The target is the ribosome hibernation protein YfiA from Vibrio.

Target sequence: MKLNITGKNIEITSAIRNHIESKFKKLEKWQTDIISCQTTFSEEPGKQMKFEAVIKVPKGQLIASAIHEDLYAAINEVEQKLERQLNKLQHKPDARRAEKPEVVEEE

Starting nanobody, numbered sequentially along the chain: QVQLQESGGGLVQAGGSLRLTCALSERISEHWIVGWFRQPPGKEREFVASLLLIIGKAHYTDSVKGRFTISRDNAENTLYLQMNSLKTEDTAVYYCAAKKSTSLSLTPDDAYWGQGTQVTVSS

The two are predicted to dock like this:
């Protein structure tokens, strides 16, 4: 997948890039045809980091964000939110398949 | 285990400057946050400044902004606190602290601490 990482007034070091790449690699087990992933780091008031991701897949676009004092925790939370969204997409009903239809709604 | 040693404290007149040094016993990775706390007479230890190494981001308590600068020398495993325009309320024992963390906040739990160095600012 094509992964783009932008920092708003924050330098994106190799350590940060490697962490995002490692965590977001897990998303490929849910969706192997991820087209692109755009991620953004920004600092928020009160010693907080915001991490935001937009993932493009053939069926559409998934968006997640998190705010956390720990930047790796913000990355991890966004990855987990995206996993849940990808899981919902994978379990959407398809009447021609052997699998039972299922609808999962939540964040 | 990381050991920390402060130096550079002393007696200084208001308006003066001091530079505190914190020597670390070993090289720490960029996955650490480092900083300075102080304990004024009769008060609890309070946050002064921090430097999150992975992004090089410094934070300061409001009362020292523009007067104090935290910095690091990677080659020497050393932290600095440059203290300018000192005021009598800056009188305290100053402690350096280090913690393995990628958080912007340096909290005292699970941190490694130095023994402290006295800074006294006279008017």
């Amino acid at each position: 997948m094509k992964l783009n990482i932008t920092g708003k007034n924050i330098e994106i070091t190799s350590a940060i890039r490697n962490h995002i790449e490692s965590k977001f690699k897990k998303l490929e087990k849910w969706q192997t045809d991820i087209i692109s992933c755009q991620t953004t780091f920004s600092e928020e008031p009160g010693k907080q980091m915001k991490f935001e991701a937009v993932i493009k897949v053939p069926k559409g676009q998934l968006i997640a964000s998190a705010i956390h004092e720990d930047l790796y925790a913000a990355i991890n939370e966004v990855e987990q939110k995206l996993e849940r969204q990808l899981n919902k997409l994978q379990h959407k009903p398809d009447a021609r398949r052997a699998e039972k239809p299922e609808v999962v709604e939540e964040e | 285990q990381v050991q920390l040693q402060e130096s550079g404290g002393g007696l200084v007149q208001a308006g003066g400057s001091l530079r505190l040094t914190c020597a670390l016993s070993e090289r720490i990775s960029e996955h650490w946050i480092v900083g300075w706390f102080r304990q004024p007479p009769g008060k609890e230890r309070e946050f002064v400044a921090s430097l999150l190494l992975i992004i090089g981001k410094a934070h300061y308590t409001d009362s020292v902004k523009g007067r104090f600068t935290i910095s690091r020398d990677n080659a020497e495993n050393t932290l600095y606190l440059q203290m300018n325009s000192l005021k009598t309320e800056d009188t305290a024992v100053y402690y350096c602290a280090a913690k393995k963390s990628t958080s912007l906040s340096l909290t005292p739990d699970d941190a490694y601490w130095g023994q402290g160095t006295q800074v006294t600012v006279s008017s």

All structures and binding outcomes here are computed predictions, with no experiment behind them.

Round 1. What does H59R, in the binder's CDR2 loop, do to the complex?

Prediction: It ranks far lower. In the starting design, binder His59 hydrogen-bonds to target Glu43 and rests against target Lys47. Arginine could in principle pair with the glutamate, but the variant cannot be placed reliably on the target. One possible reason is crowding of positive charge, since binder Lys57 already pairs with Glu43. The starting design remains the parent sequence, the best so far and the base for the next edit.

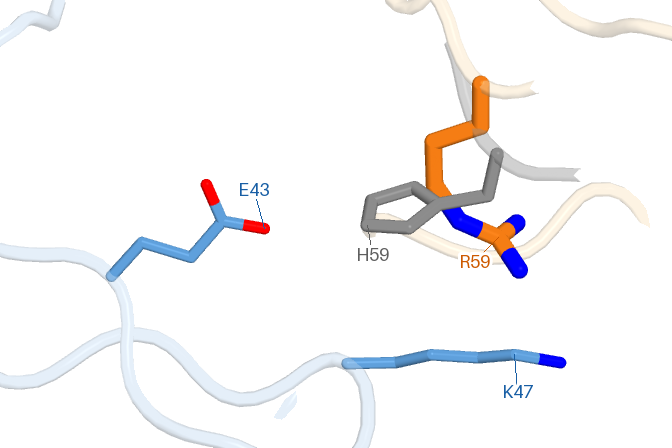
H59R near target Glu43 and Lys47, with the old side chain in gray, the new one in orange and target residues in blue. Here and below, any dashes link polar atoms that lie close in one sampled model; some don't hold up in repeat predictions, and the text doesn't count them.

Round 2. How do H31F in CDR1 and T102G in CDR3 fare together?

Prediction: They are expected to destabilize the complex greatly. Binder His31 hydrogen-bonds to target Tyr72, while binder Thr102 hydrogen-bonds to target Asp70 and lies against Leu71 and Tyr72. Neither phenylalanine nor glycine can supply those side-chain bonds, and glycine may also loosen the loop. No dependable binding geometry emerges, and either edit could be responsible.

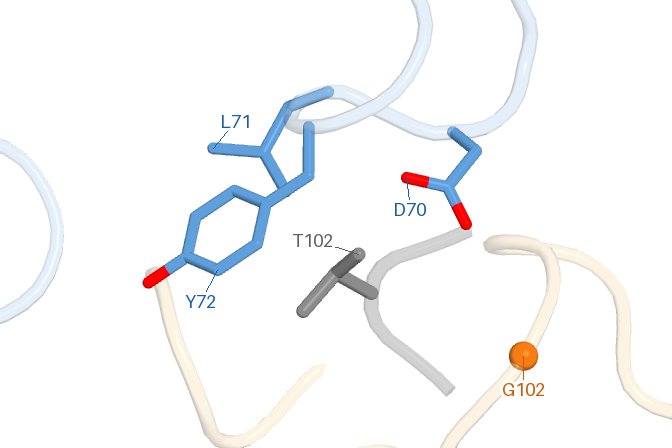
T102G, with the variant laid onto the earlier design's pose, beside target Asp70, Leu71 and Tyr72.

Round 3. What follows from S101A in CDR3?

Prediction: The design ranks far lower. Binder Ser101 only grazes target Asp70, yet removing its hydroxyl leaves the nanobody's placement uncertain. The contacts do not explain this, though the serine may help shape the loop.

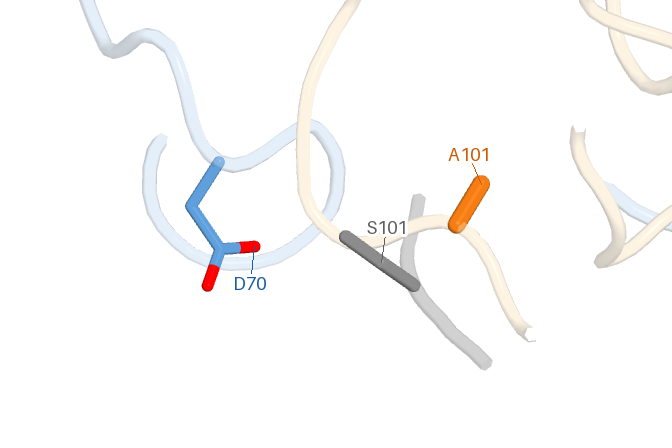
S101A beside target Asp70.

Round 4. What happens when K57L in CDR2 is combined with L104V in CDR3?

Prediction: The pair ranks higher and is carried into the parent sequence. Binder position 57 trades its salt bridge with target Glu43 for simple packing. Binder Val104 keeps the leucine's contacts with target Lys47, Gln48 and Met49 and its backbone bond to Glu69, and now also fits against Glu69 and Leu71.

Binder Leu52 and Ile55 take over from Ile54 and Thr102 in packing against target Leu71. Ile55 also gains a backbone bond to target Glu11, while binder His59 loses touch with target Lys47. The shorter valine may let the loops settle more snugly, but neither edit can be credited alone.

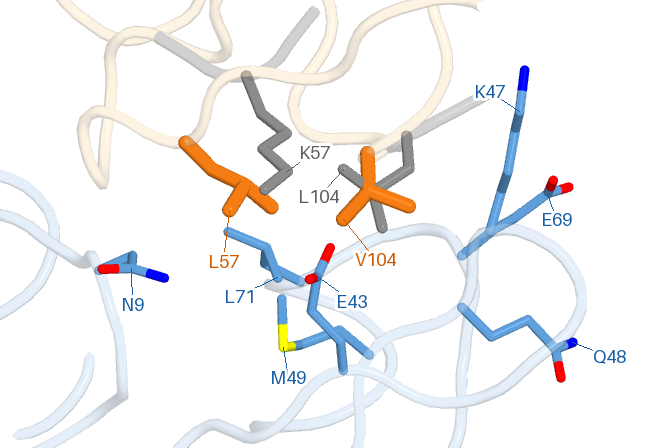
L104V and K57L among target Asn9, Glu43, Lys47, Gln48, Met49, Glu69 and Leu71.

Round 5. Where does L57E, in CDR2, leave the design?

Prediction: It ranks far below the parent sequence. Binder Leu57 lies against target Glu43, so a glutamate here would bring two negative charges together. That repulsion is a plausible cause, although the modelled complex is too uncertain to show it.

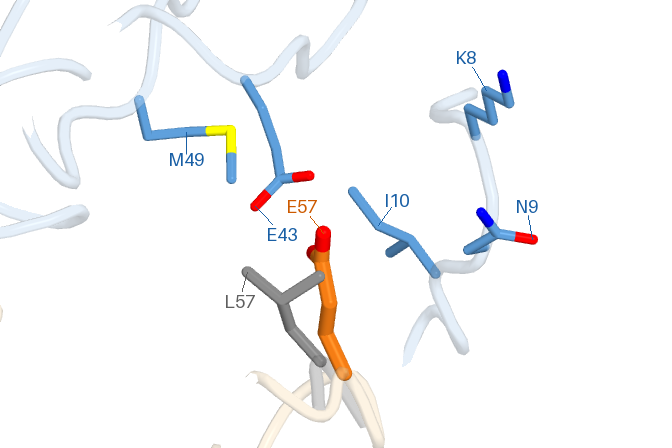
L57E, with the variant laid onto the earlier design's pose, near target Lys8, Asn9, Ile10, Glu43 and Met49.

Round 6. How does the complex respond to H31Y in CDR1?

Prediction: The edit is predicted to destabilize it strongly. Like the histidine, binder Tyr31 touches and hydrogen-bonds to target Tyr72, and binder His59 even regains contact with target Lys47. The larger ring may fit less comfortably, but the contacts offer no explanation.

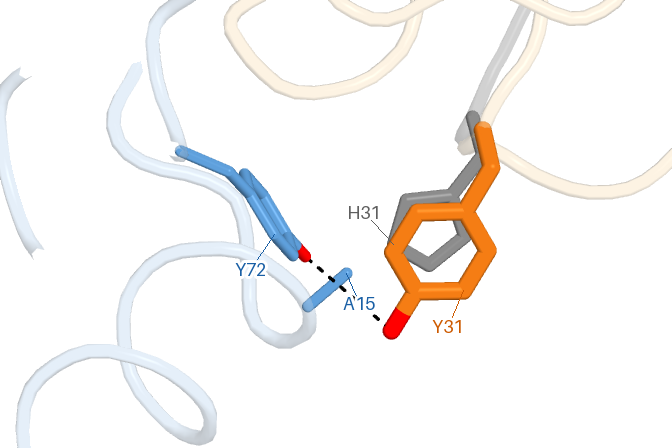
H31Y beside target Ala15 and Tyr72.

Round 7. What comes of pairing L57I in CDR2 with T102I in CDR3?

Prediction: This variant ranks much lower. Isoleucine at binder position 102 lacks the hydroxyl that threonine offers target Asp70, and at 57 it moves the branch point of a side chain next to target Glu43. Losing the polar bond may matter, but there is no trustworthy structure to inspect and the two effects cannot be separated.

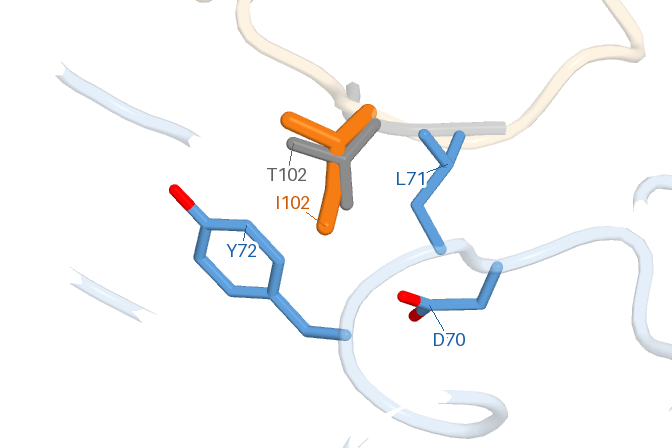
T102I with target Asp70, Leu71 and Tyr72.

Round 8. What does H59R do in CDR2 now that the binder carries Leu57 and Val104?

Prediction: It is expected to stabilize the complex, and it joins the parent sequence. Binder Arg59 replaces the histidine's hydrogen bond to target Glu43 with a salt bridge and reaches target Lys47, while binder Leu57 slips off Glu43.

The same edit ranks far lower in round 1, where the binder has Lys57 and Leu104. A reasonable inference is that removing Lys57 frees Glu43 to take arginine as its positive partner. An edit's value can depend on the residues around it.

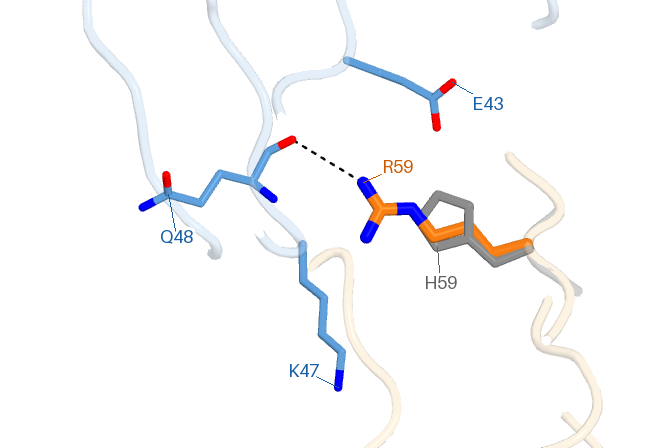
H59R with target Glu43, Lys47 and Gln48.

Round 9. How does S103R, in CDR3, compare with the parent sequence?

Prediction: It ranks higher and is carried forward. Binder Ser103 hydrogen-bonds to the backbone of target Glu69. Arg103 instead lies along target Glu69 and Asp70 and forms a salt bridge with Glu69, so a long, positive side chain appears to suit this acidic patch. Binder Glu30 also picks up a hydrogen bond to the backbone of target Ala15.

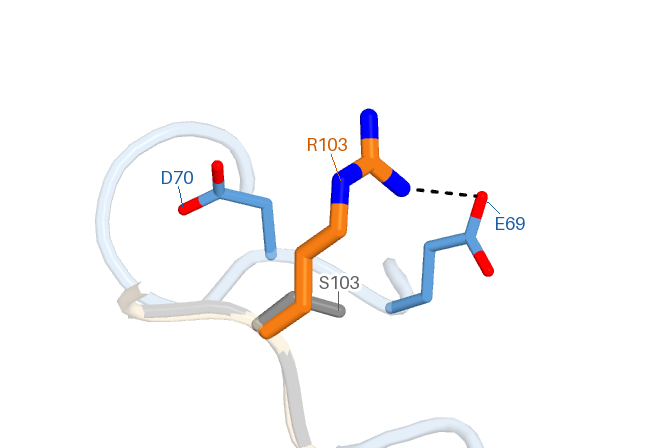
S103R beside target Glu69 and Asp70.

Round 10. What is the effect of L57N in CDR2?

Prediction: The design ranks lower. Binder Leu57 is back against target Glu43 in the current parent sequence, and Asn57 hydrogen-bonds to that glutamate. Binder Arg59 loses its salt bridge and bonds to the backbone of target Gln48, while binder Glu30 loses its bond to target Ala15. A polar residue at 57 may compete with Arg59 for Glu43.

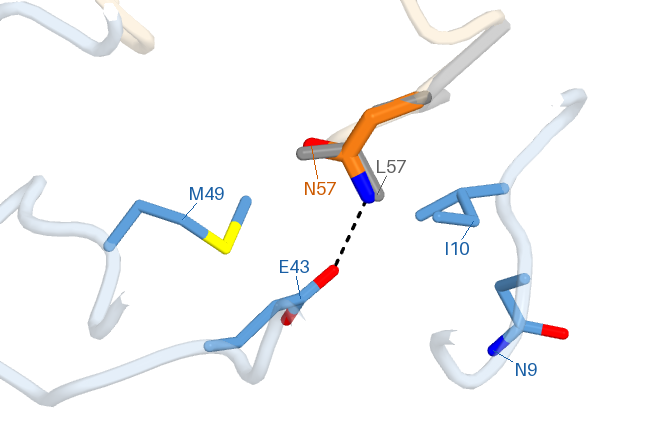
L57N near target Asn9, Ile10, Glu43 and Met49.

Round 11. What if E30D in CDR1 accompanies L57K in CDR2?

Prediction: Together they are predicted to destabilize the complex severely. Binder Glu30 contacts target Thr13 and Ala15, which the shorter aspartate hardly reaches. Binder Lys57 recovers its salt bridge with target Glu43, but binder Val104 loses contact with target Gln48 and Leu71. Having both Lys57 and Arg59 recalls round 1, although the shortening at position 30 could matter as much.

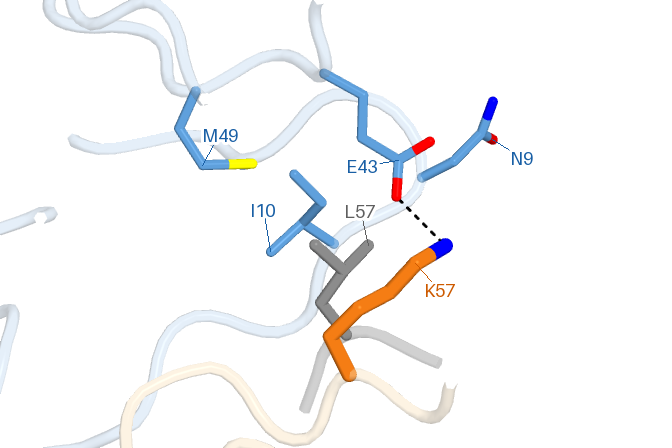
L57K near target Asn9, Ile10, Glu43 and Met49.

Round 12. How do two CDR2 edits, I55S and L57I, turn out?

Prediction: They rank far lower. Binder Ile55 nestles among target Ile10, Ile16 and Leu71. Serine keeps the backbone bond to target Glu11 but gives up that nonpolar packing. Binder Ile57 shifts toward target Ile10 and Met49, and binder Arg59 loses its salt bridge and sits near the positive charge of target Lys47. Binder Glu30 also loses its contact with target Thr13 and its bond to Ala15. Leaving the hydrophobic patch unfilled probably contributes, though neither edit is tested alone.

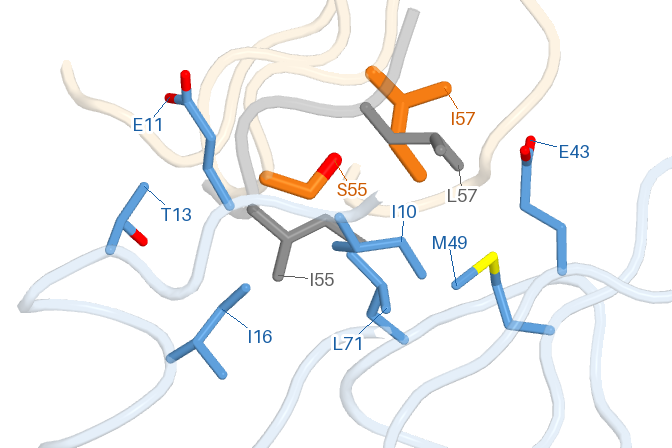
I55S and L57I among target Ile10, Glu11, Thr13, Ile16, Glu43, Met49 and Leu71.

Round 13. What does S105R change in CDR3?

Prediction: It is expected to destabilize the complex. Both serine and arginine at binder position 105 touch target Lys47, and binder Val104 loses contact with target Leu71. Unlike binder Arg103, this arginine finds no salt bridge, so it may simply add bulk and positive charge beside a lysine.

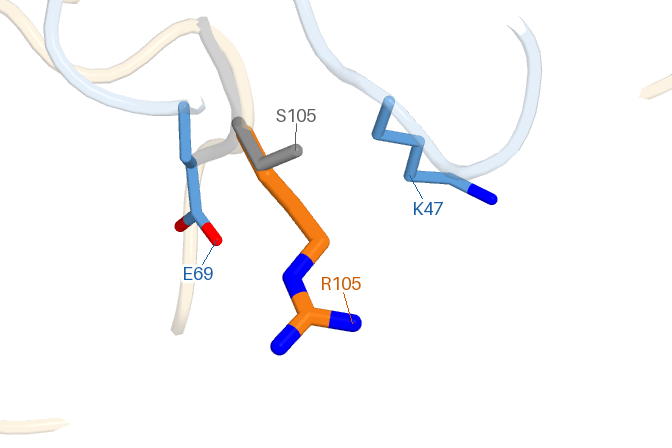
S105R with target Lys47 and Glu69.

Round 14. Where do L53S in CDR2 and S105Q in CDR3 place the design?

Prediction: It ranks below the parent sequence. Binder position 53 only brushes target Thr13 before and after, and binder Gln105 preserves the contact with target Lys47, so the contacts leave the drop unexplained. A preference for a small residue at 105 would fit this round and the previous one, but L53S could also be the cause.

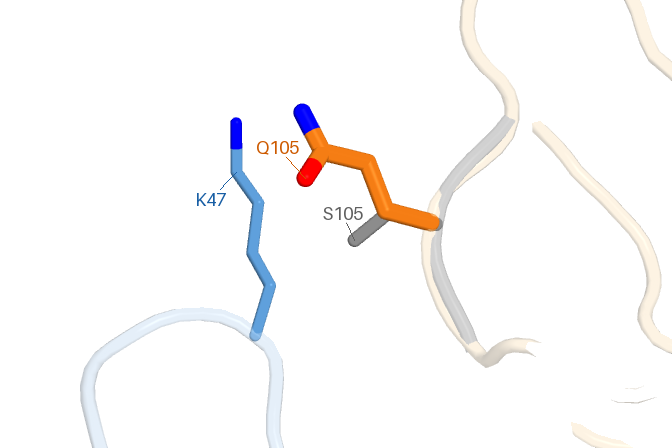
S105Q beside target Lys47.

Round 15. How does G56Y, in CDR2, affect the ranking?

Prediction: The ranking is about the same, and the parent sequence keeps glycine. Binder Gly56 scarcely meets target Asn9 and Glu11, whereas tyrosine rests on Glu11. Binder Leu57 gains contact with target Ile10, and binder Glu30 loses its bond to target Ala15. These changes may offset one another.

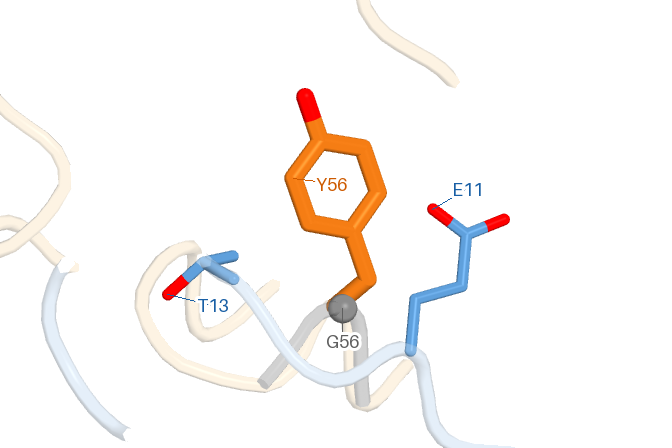
G56Y near target Glu11 and Thr13.

Round 16. What results from I54V in CDR2?

Prediction: The design ranks roughly level with the parent sequence, which retains Ile54. Binder Val54 makes the same backbone hydrogen bond to target Thr13 and the same contacts with target Ala15, Ile16 and Tyr72. Either branched, nonpolar side chain seems able to cover this surface.

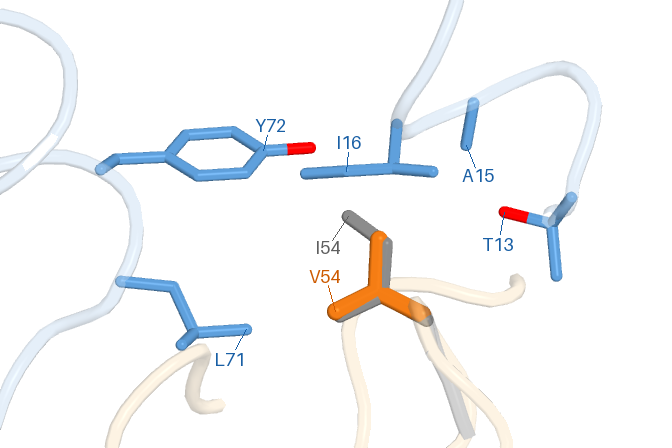
I54V among target Thr13, Ala15, Ile16, Leu71 and Tyr72.

Round 17. How does V104R fare in CDR3?

Prediction: It is predicted to destabilize the complex greatly. Binder Arg104 keeps the backbone bond to target Glu69 and adds a salt bridge with target Glu43 and hydrogen bonds to the backbones of Glu44 and Gln48. However, it gives up valine's packing against target Glu69 and Leu71, and binder Glu30 loses its bond to target Ala15. A compact nonpolar fit seems worth more here than extra polar bonds, perhaps because binder Arg59 already serves Glu43.

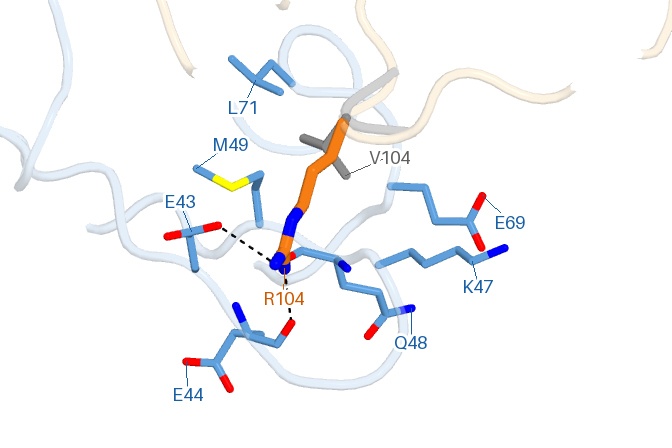
V104R among target Glu43, Glu44, Lys47, Gln48, Met49, Glu69 and Leu71.

Round 18. What happens with L52M and R59K, both in CDR2?

Prediction: The pair ranks far lower. Binder Met52 still touches target Leu71, and binder Lys59 still forms a salt bridge with target Glu43, yet binder Val104 loses contact with target Lys47 and Leu71. Either edit may disturb the neighboring loop through a change of shape, even with its chemistry conserved.

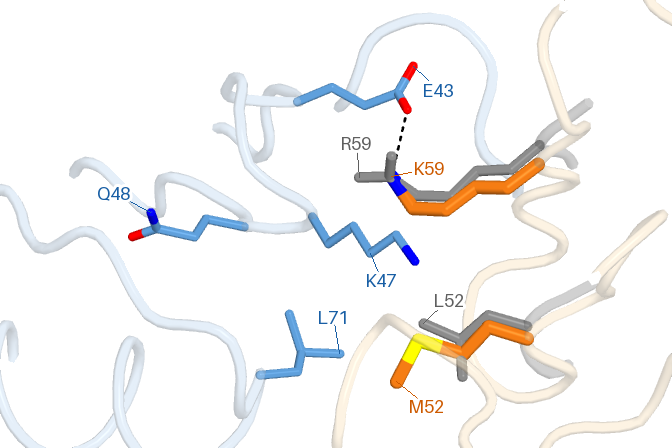
R59K and L52M with target Glu43, Lys47, Gln48 and Leu71.

The best design overall is the parent sequence from round 9, carrying K57L, H59R, S103R and L104V. It ranks far higher than the start, and its interface is predicted with confidence.

Final sequence: QVQLQESGGGLVQAGGSLRLTCALSERISEHWIVGWFRQPPGKEREFVASLLLIIGLARYTDSVKGRFTISRDNAENTLYLQMNSLKTEDTAVYYCAAKKSTRVSLTPDDAYWGQGTQVTVSS

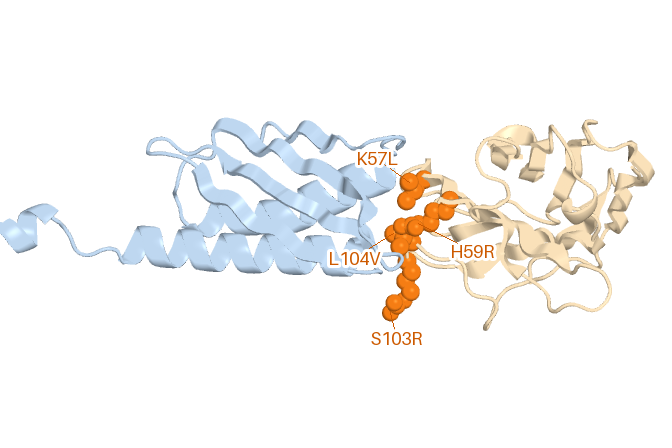
The whole final complex, with the target in pale blue, the binder in pale orange and the side chains that differ from the start as orange spheres.

Against YfiA, the predictions favor a nonpolar center flanked by well-placed positive charges. Binder Leu52, Ile54, Ile55 and Val104 cover the surface formed by target Ile10, Ala15, Ile16, Met49, Leu71 and Tyr72, with backbone hydrogen bonds from binder positions 54, 55, 102 and 104. Branched aliphatic side chains suit this center. Valine serves about as well as isoleucine at binder position 54, and nearby 56 tolerates tyrosine.

Around that center, the predictions favor binder Arg103 for target Glu69 and binder Arg59 for target Glu43, with leucine at 57 alongside. They also favor keeping binder His31 against target Tyr72 and serine at binder positions 101 and 105. Binder Thr102 offers a hydroxyl to target Asp70, and binder Glu30 has the length to reach target Ala15, although the case for these two, as for Leu52 and Ile55, rests on paired edits.

The binder changes to avoid are charged or polar residues at 57, arginine at 104 or 105, a larger ring at 31 and, probably, a small polar residue at 55. An added salt bridge is favored only where the nonpolar packing around it survives.